# Nanobody design against the nucleoid-associated protein IPN74_14000

The target was the bacterial nucleoid-associated protein IPN74_14000: MFGNLFGDMEEMQRRLQEKLALIEAEAEAGEGAVKVTANGNREVVNIRINPDLLKNGDPEELEDLLVVAINRALADASEKGGAESQKMMKDLLPPGMDDLLG

The starting binder was a nanobody, numbered sequentially along its chain: EVQLVESGGGLVQPGGSLRLSCAASGFGVGNYAMSWVRQAPGKGLEWIGRILSSGTIKYNPSLKSLVTISRDNSKNTLYLQMNSLRAEDTATYYCAKDYEIDLGGYKHYIPYYWGQGTTVTVSS

Here is the predicted structure of the unmutated complex.
Amino acid sequence: MFGNLFGDMEEMQRRLQEKLALIEAEAEAGEGAVKVTANGNREVVNIRINPDLLKNGDPEELEDLLVVAINRALADASEKGGAESQKMMKDLLPPGMDDLLG
Amino acid sequence: EVQLVESGGGLVQPGGSLRLSCAASGFGVGNYAMSWVRQAPGKGLEWIGRILSSGTIKYNPSLKSLVTISRDNSKNTLYLQMNSLRAEDTATYYCAKDYEIDLGGYKHYIPYYWGQGTTVTVSS
């Protein structure tokens, strides 16, 4: 009965996930030597490395900076995505159903 | 094929107790999150609580002291025990099968398949 409010649940989920992919966060490590962008759908979408680090850097230093920046970018994007997913669900549900999000 | 049938509603005096049942067919109640929701006459929907497949139960904080959700997997039935009923608890009570949505690693639950409801009237 109320299930028809949402139509095809799989298609709805796909559309919401696409919206989350538009939410991005950027994090850096090594004073900007490495910058990573992740989205709210738990994907890394861009990595930028200072060319000087590629020429003159220690590979272990690059790897360490990438781990830091990737994990930070994913965590930040997840926080933004979590807030947005809550908002999207609230807007989707009838009034008085907000507690379903809790 | 999927069917939810609520029962146990009726007339009860203020201060009374009532247990509602939700008999399910076409799926196992222990395999899905299940919700109770109510709608008072002329009012919007109010979520009462949810039991997860794990057995974890979450209640609407405003109703937590008044209700208890339980499940009997062998009878494929969900229950709502209500105590100390008041006139404002007059409503149609629905059980629902919840759909689990994973959005960016966050789980959300939507009551998407509903029963016809059972009516509880609290009146002296």
């Amino acid at each position: 009965m109320f299930g028809n409010l949402f139509g095809d649940m799989e298609e709805m989920q796909r559309r919401l996930q696409e919206k989350l992919a538009l939410i991005e966060a950027e994090a850096e490590a090594g004073e900007g030597a490495v910058k990573v962008t992740a989205n709210g759908n738990r994907e890394v979408v861009n990595i930028r490395i200072n060319p000087d680090l590629l020429k003159n850097g220690d590979p272990e230093e690059l790897e360490d900076l990438l781990v830091v920046a990737i994990n930070r970018a994913l965590a930040d994007a997840s926080e933004k995505g979590g807030a947005e997913s809550q908002k999207m669900m609230k807007d989707l549900l009838p009034p008085g159903m907000d507690d379903l999000l809790g | 094929e999927v069917q939810l049938v609520e029962s146990g509603g009726g007339l009860v005096q203020p201060g009374g107790s009532l247990r509602l049942s939700c008999a399910a067919s076409g799926f196992g109640v222990g395999n899905y999150a299940m919700s109770w929701v109510r709608q008072a006459p002329g009012k919007g929907l109010e979520w009462i609580g949810r039991i997860l497949s794990s057995g974890t139960i979450k209640y609407n904080p405003s109703l937590k002291s008044l209700v208890t959700i339980s499940r009997d997997n062998s009878k494929n039935t969900l229950y709502l025990q209500m105590n100390s009923l008041r006139a404002e608890d007059t409503a149609t009570y629905y059980c629902a099968k919840d759909y689990e949505i994973d959005l960016g690693g966050y789980k959300h639950y939507i009551p998407y398949y509903w029963g016809q409801g059972t009516t509880v009237t609290v009146s002296s």

All structures and binding effects described here were predicted by computation, and none was measured experimentally.

## CDR3 and the target's helices and loops

Making Asp102Ser + Gly105Trp + His108Asn in the starting binder, the initial baseline, sent predicted binding sharply down. In this CDR3 loop, the backbone of Asp102 had hydrogen-bonded to target Gln17, and Gly105 had grazed target Arg42. His108 had hydrogen-bonded to target Ser85 and rested against target Gln86 and Met89. The variant could not be placed reliably, and no single mutation could be blamed.

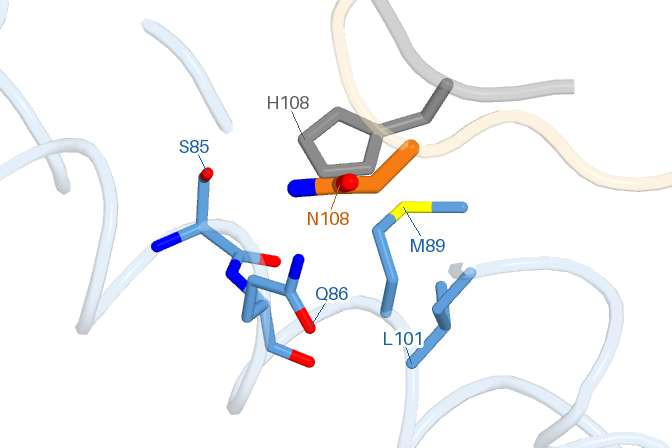
His108Asn on the baseline pose near target Ser85, Gln86 and Met89, with the old side chain gray, the new one orange and target residues blue. The close-ups each come from a single predicted structure, whose polar contacts are dashed; some don't hold up in repeat predictions, and the text doesn't count them.

The predicted outcome of Tyr112Asn for target engagement was essentially no change, so the baseline stayed. Asparagine touched target Met9 as tyrosine had, suggesting that the ring was dispensable. Elsewhere, some binder contacts moved from target Met97 toward Leu100.

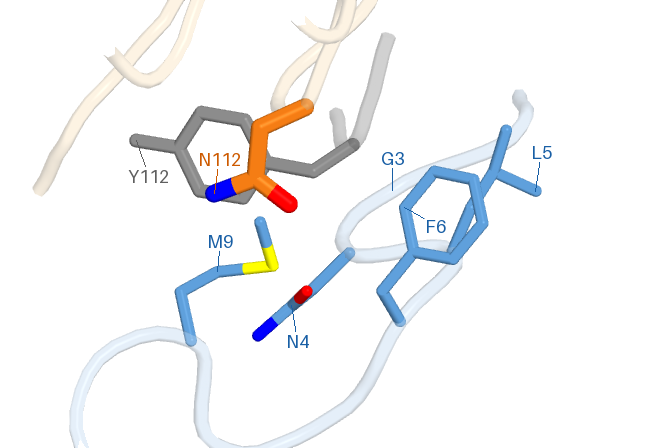
Tyr112Asn beside target Asn4, Leu5, Phe6 and Met9.

With Gly105Tyr + Ile110Arg + Tyr112Val, modelled binding weakened. The pose shifted, Tyr105 hydrogen-bonded to the backbone of target Gly40, and Val112 touched target Leu5 as well as Met9. However, Ile110 had nestled among target Phe6, Met9, Met89 and Leu93, and arginine kept only Met9. Bringing a charge to that nonpolar patch may have outweighed the added contacts, although the mutations were not separated.

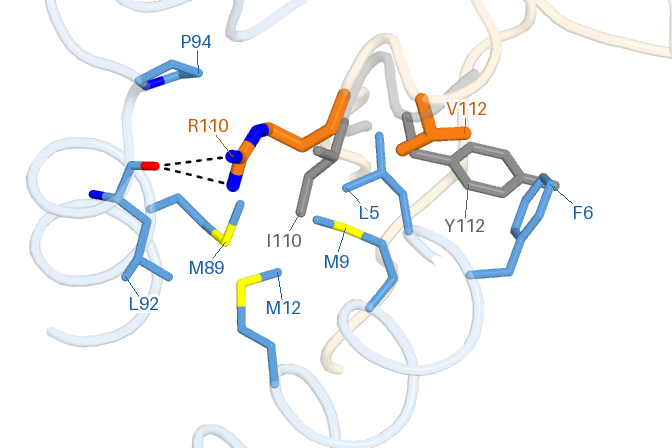
Ile110Arg + Tyr112Val among target Leu5, Phe6, Met9 and Met89.

When Tyr112Ser was made, predicted binding stayed put, and the mutation was not kept. Contact with target Met9 gave way to a hydrogen bond between the serine's backbone and that of target Leu5. Such a bond needs no particular side chain, which fitted the tolerance at this position.

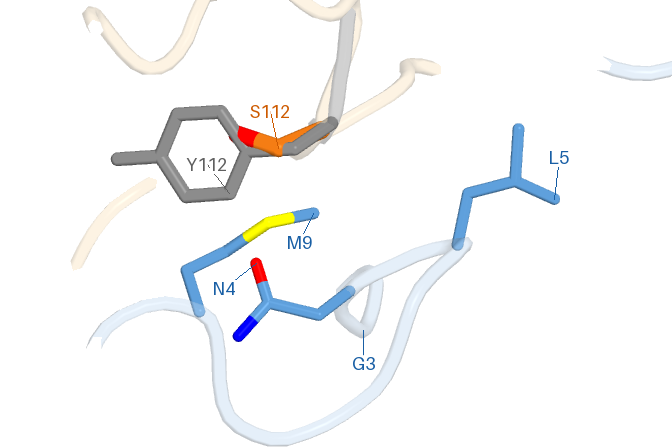
Tyr112Ser near target Gly3, Asn4, Leu5 and Met9.

For Tyr106Asn, the computed outcome was no real change in engagement, leaving the baseline in place. Tyrosine had hydrogen-bonded to the backbone of target Ser78 and covered target Gly82, whereas asparagine only skimmed that helix. Those interactions apparently contributed little on balance.

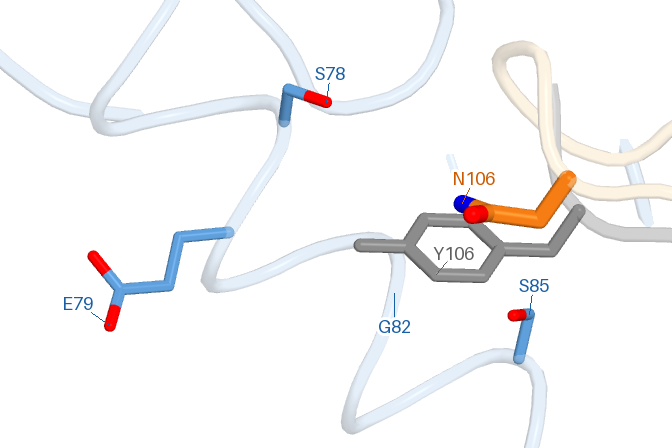
Tyr106Asn facing target Ser78, Glu79, Gly82 and Ser85.

With Pro111Ile, predicted binding weakened. Proline had lain against target Met97 and Leu100. Isoleucine kept Leu100 and added a backbone hydrogen bond to it, but lost Met97, as did the binder's framework residues Val37 and Leu45. Proline's rigid ring may have helped seat this target loop against the framework.

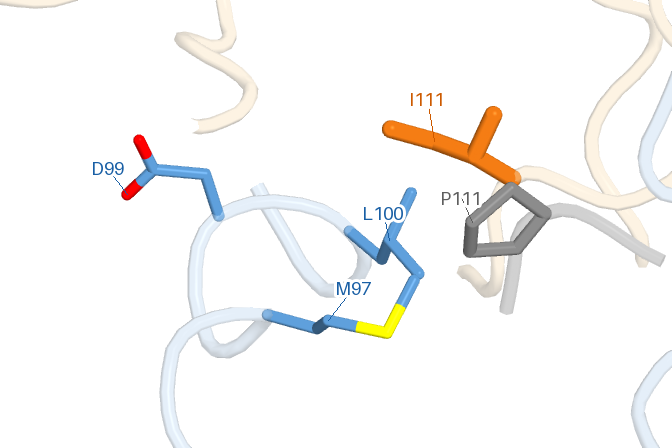
Pro111Ile next to target Met97, Asp99 and Leu100.

Introducing Ser35Gly + Asp102Glu + Ile110Ser drove expected binding far down, and no dependable pose emerged. Ser35, in CDR1, had only brushed target Leu100, and Asp102 had used its backbone to bond to target Gln17. Replacing Ile110 with a small polar residue plausibly left the target's nonpolar patch uncovered, but the other mutations could also have contributed.

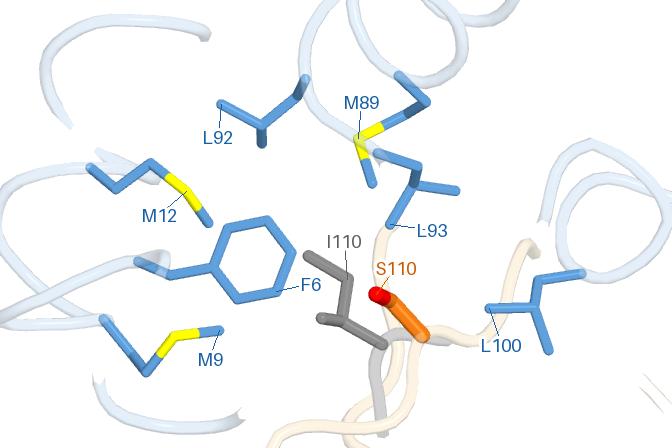
Ile110Ser on the baseline pose among target Phe6, Met9, Met89 and Leu93.

## The early part of CDR3 and the helix around target Gln13

The modelled outcome of Ile101Ser for engagement was a large loss. Isoleucine had leaned on target Gln13, while the serine variant had no trustworthy placement. As this mutation stood alone, it suggested that position 101 needed nonpolar bulk, either to cover the helix or to support the binder's loop.

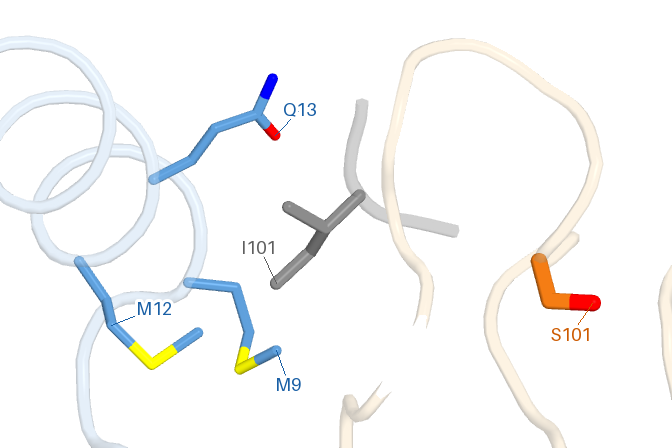
Ile101Ser on the baseline pose beside target Met9, Met12 and Gln13.

With Gly104Ser, predicted binding weakened severely, leaving the complex without a reliable structure. Glycine had made only glancing contact with target Leu20, Gly40, Asn41, Arg42 and Ser78. There may have been no room for a side chain, or the loop may have needed backbone angles that favor glycine.

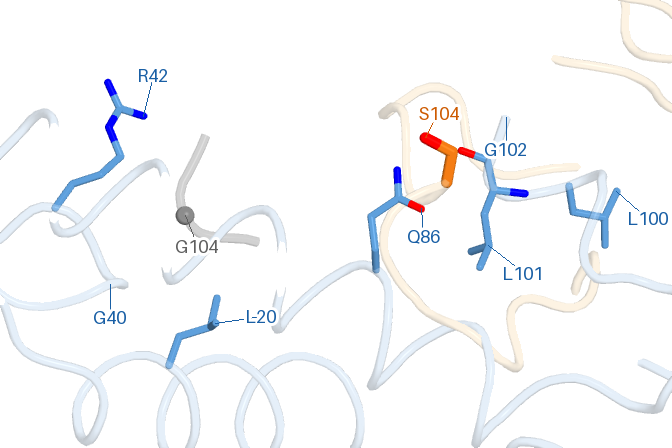
Gly104Ser on the baseline pose near target Leu20, Gly40 and Arg42.

When Tyr99Phe was made, predicted binding went up, and this variant became the baseline. The ring kept target Met9 and also reached target Glu10, while the backbone of binder Asp102 gained a hydrogen bond to target Gln13. Removing the hydroxyl, a group that is costly to bury without a partner, may have let the ring settle closer to the helix.

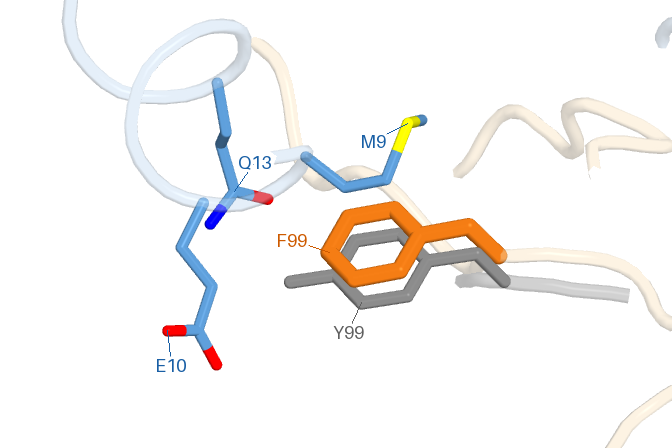
Tyr99Phe alongside target Met9, Glu10 and Gln13.

The computed outcome of Ile101Phe for engagement was an improvement, and it joined Tyr99Phe in the baseline. Isoleucine had touched target Gln13 and Met89. Phenylalanine retained these and extended to target Met9, Met12, Leu16 and Leu92. Its broad ring probably filled a largely hydrophobic space between the target's helices more completely.

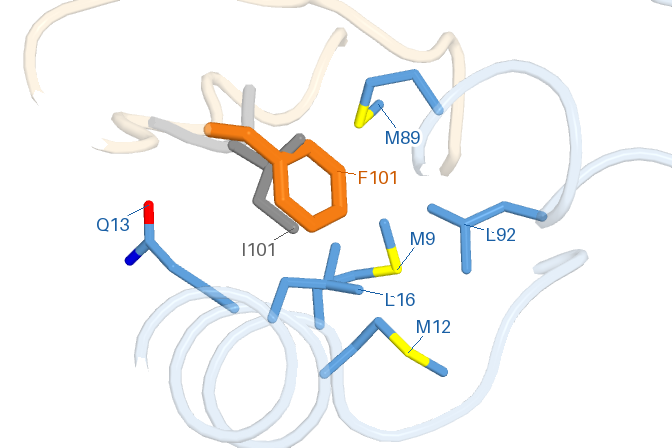
Ile101Phe among target Met9, Met12, Gln13, Leu16, Met89 and Leu92.

With Phe101Leu + Tyr106Asn + Tyr112Ser, modelled binding weakened. Leucine reached only target Gln13 and Met89, Asn106 lost the hydrogen bonding to target Ser78, and Ser112 kept target Leu5 and Met9 but lost Phe6. The latter two mutations had each been neutral in the starting binder, so losing the ring at 101 was the likeliest cause, though this was not isolated.

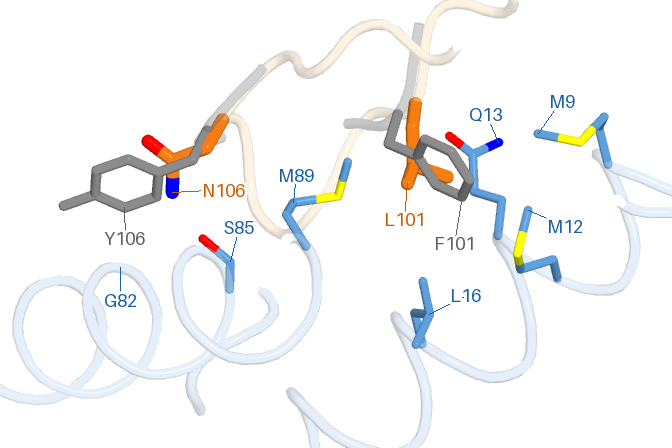
Phe101Leu + Tyr106Asn with target Gln13, Leu16, Gly82, Ser85 and Met89.

Making Val29Ile + Phe99Tyr + Phe101Ile lowered predicted binding greatly. Both adopted mutations were reversed, so Tyr99 touched only target Met9, and Ile101 only target Gln13 and Met89. The reduced coverage was consistent with the loss. Position 29, in CDR1, had no persistent target contact in either form, but an indirect effect remained possible.

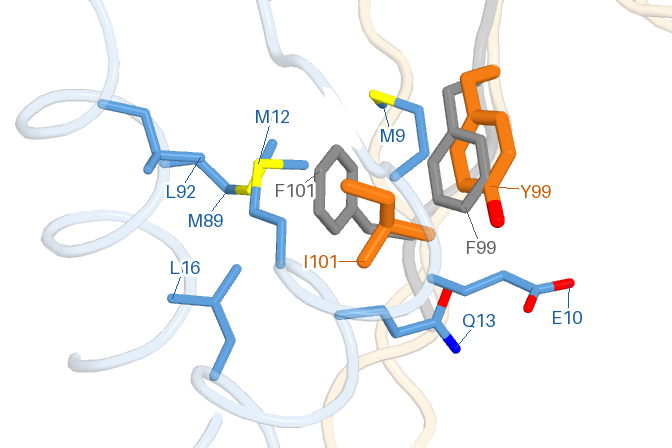
Phe99Tyr + Phe101Ile near target Met9, Glu10, Gln13, Leu16 and Met89.

## The surface around target Met89 and the binder's periphery

The predicted outcome of His108Thr for engagement was a loss. Histidine had hydrogen-bonded to target Ser85 and lain against target Met89, whereas threonine scarcely reached Met89. Binder Tyr106 also lost its hydrogen bonding to target Ser78. The branched threonine seemed too short to span the gap to this helix.

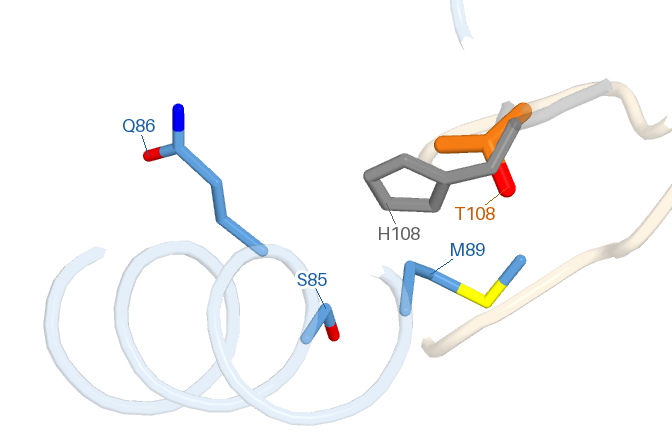
His108Thr facing target Ser85, Gln86 and Met89.

With Asn31Asp, expected binding held steady, and the baseline was retained. Neither side chain at this CDR1 position made lasting contact with the target, which probably explained why the added charge mattered so little.

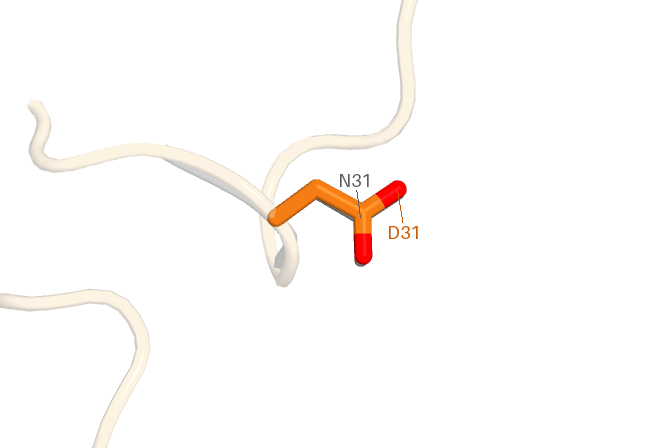
Asn31Asp, with no target residue near enough to be drawn.

When Leu103Gln was made, predicted binding fell steeply, and the binder could no longer be positioned with confidence. Leucine had sat between target Leu16, Ser85 and Met89. Glutamine is comparable in size, so the likely problem was placing a polar amide in mostly nonpolar surroundings.

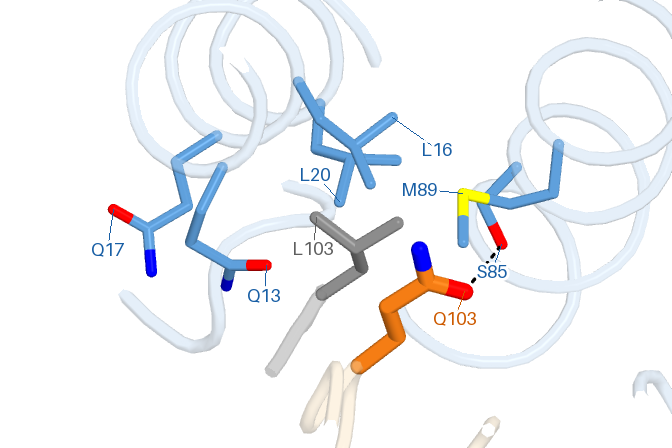
Leu103Gln among target Leu16, Leu20, Ser85 and Met89.

For Ile110Lys, the computed outcome was a large loss of engagement, with no credible pose. Isoleucine had contacted target Phe6, Met89 and Leu101, none of which could offset a buried charge. This single mutation supported what the combinations containing arginine or serine had suggested, that position 110 favored a hydrophobic side chain.

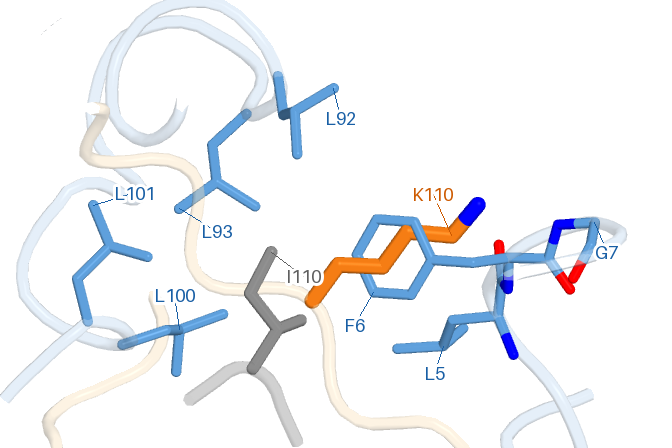
Ile110Lys on the baseline pose near target Phe6, Leu93, Leu100 and Leu101.

With Lys107Val + His108Tyr + Ile110Leu, modelled binding improved, and all three mutations entered the baseline. Tyr108 preserved the hydrogen bond to target Ser85 and the contact with Met89, while also resting on target Gln86 and hydrogen-bonding to its backbone. Leu110 remained hydrophobic but touched only target Phe6, and position 107 had no stable target contact before or after. Tyrosine's longer reach offered a plausible explanation, but the credit belonged to the combination.

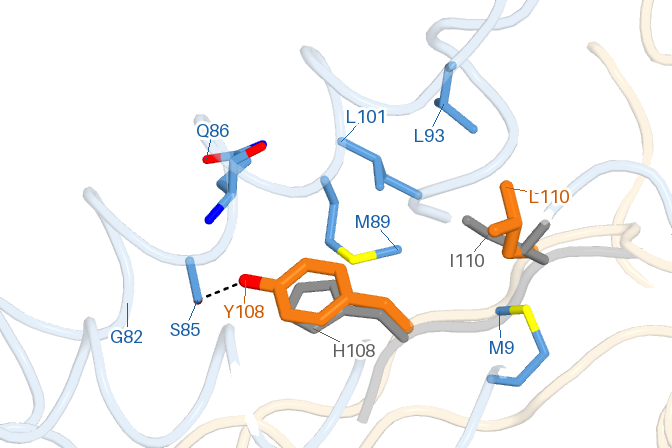
His108Tyr + Ile110Leu with target Met9, Ser85, Gln86, Met89 and Leu93.

Introducing Asp102Gly brought predicted binding far down. In this baseline, aspartate formed a salt bridge with target Arg42, and its backbone hydrogen-bonded to target Gln13 and Gln17. Glycine kept only the Gln13 bond. Binder Leu103 gained contacts, but Phe99 and Phe101 lost some of theirs. Both the missing charge and a more flexible loop may have contributed.

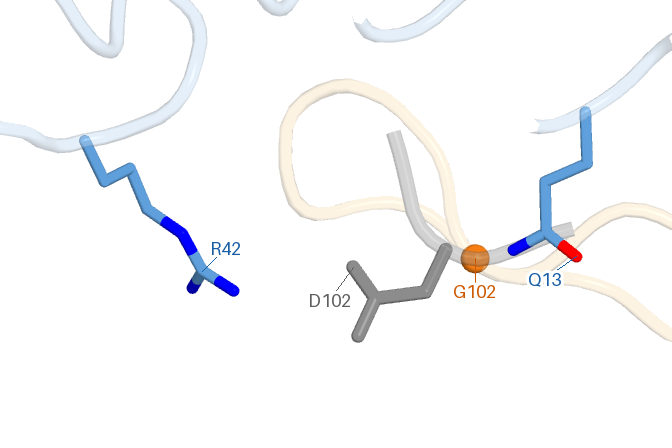
Asp102Gly beside target Gln13 and Arg42.

## The interface as a whole

The best design carried Tyr99Phe + Ile101Phe + Lys107Val + His108Tyr + Ile110Leu. Its interface was modelled with confidence, and it was predicted to bind far better than the starting nanobody.

Its sequence was: EVQLVESGGGLVQPGGSLRLSCAASGFGVGNYAMSWVRQAPGKGLEWIGRILSSGTIKYNPSLKSLVTISRDNSKNTLYLQMNSLRAEDTATYYCAKDFEFDLGGYVYYLPYYWGQGTTVTVSS

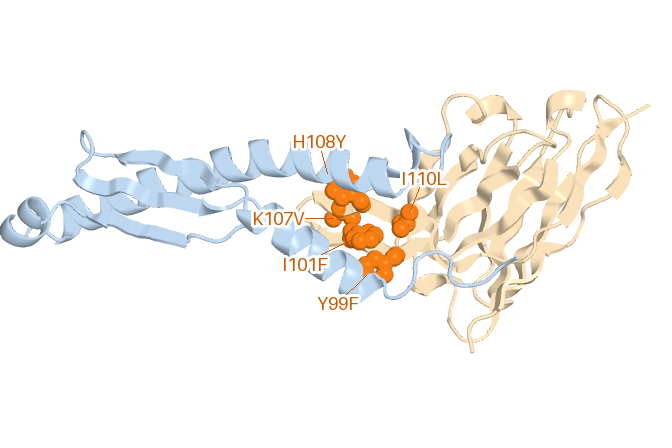
The whole final complex, with the target pale blue, the binder pale orange and side chains that differ from the start as orange spheres.

The predictions favored a CDR3 that laid hydrophobic side chains across the target's helices. Phenylalanine suited binder position 99, against target Met9, Glu10 and Gln13, and position 101, between target Met12, Leu16 and Met89. Position 103 favored leucine, and 110 an aliphatic residue facing target Phe6. Among the polar contacts, the models favored binder Asp102 paired with target Arg42, and a hydrogen-bonding ring at 108, histidine or tyrosine, reaching target Ser85. They also favored keeping binder Gly104 and Pro111, possibly for loop shape. Binder Leu45, Trp47 and Arg50 met the target's C-terminal stretch but were never varied.

Binder positions 31, 106 and 112 tolerated the single mutations tried, without predicted gain. The changes to avoid, by these predictions, were polar or charged residues at 101, 103 and 110, a short side chain at 108, and the loss of Asp102, Gly104 or Pro111.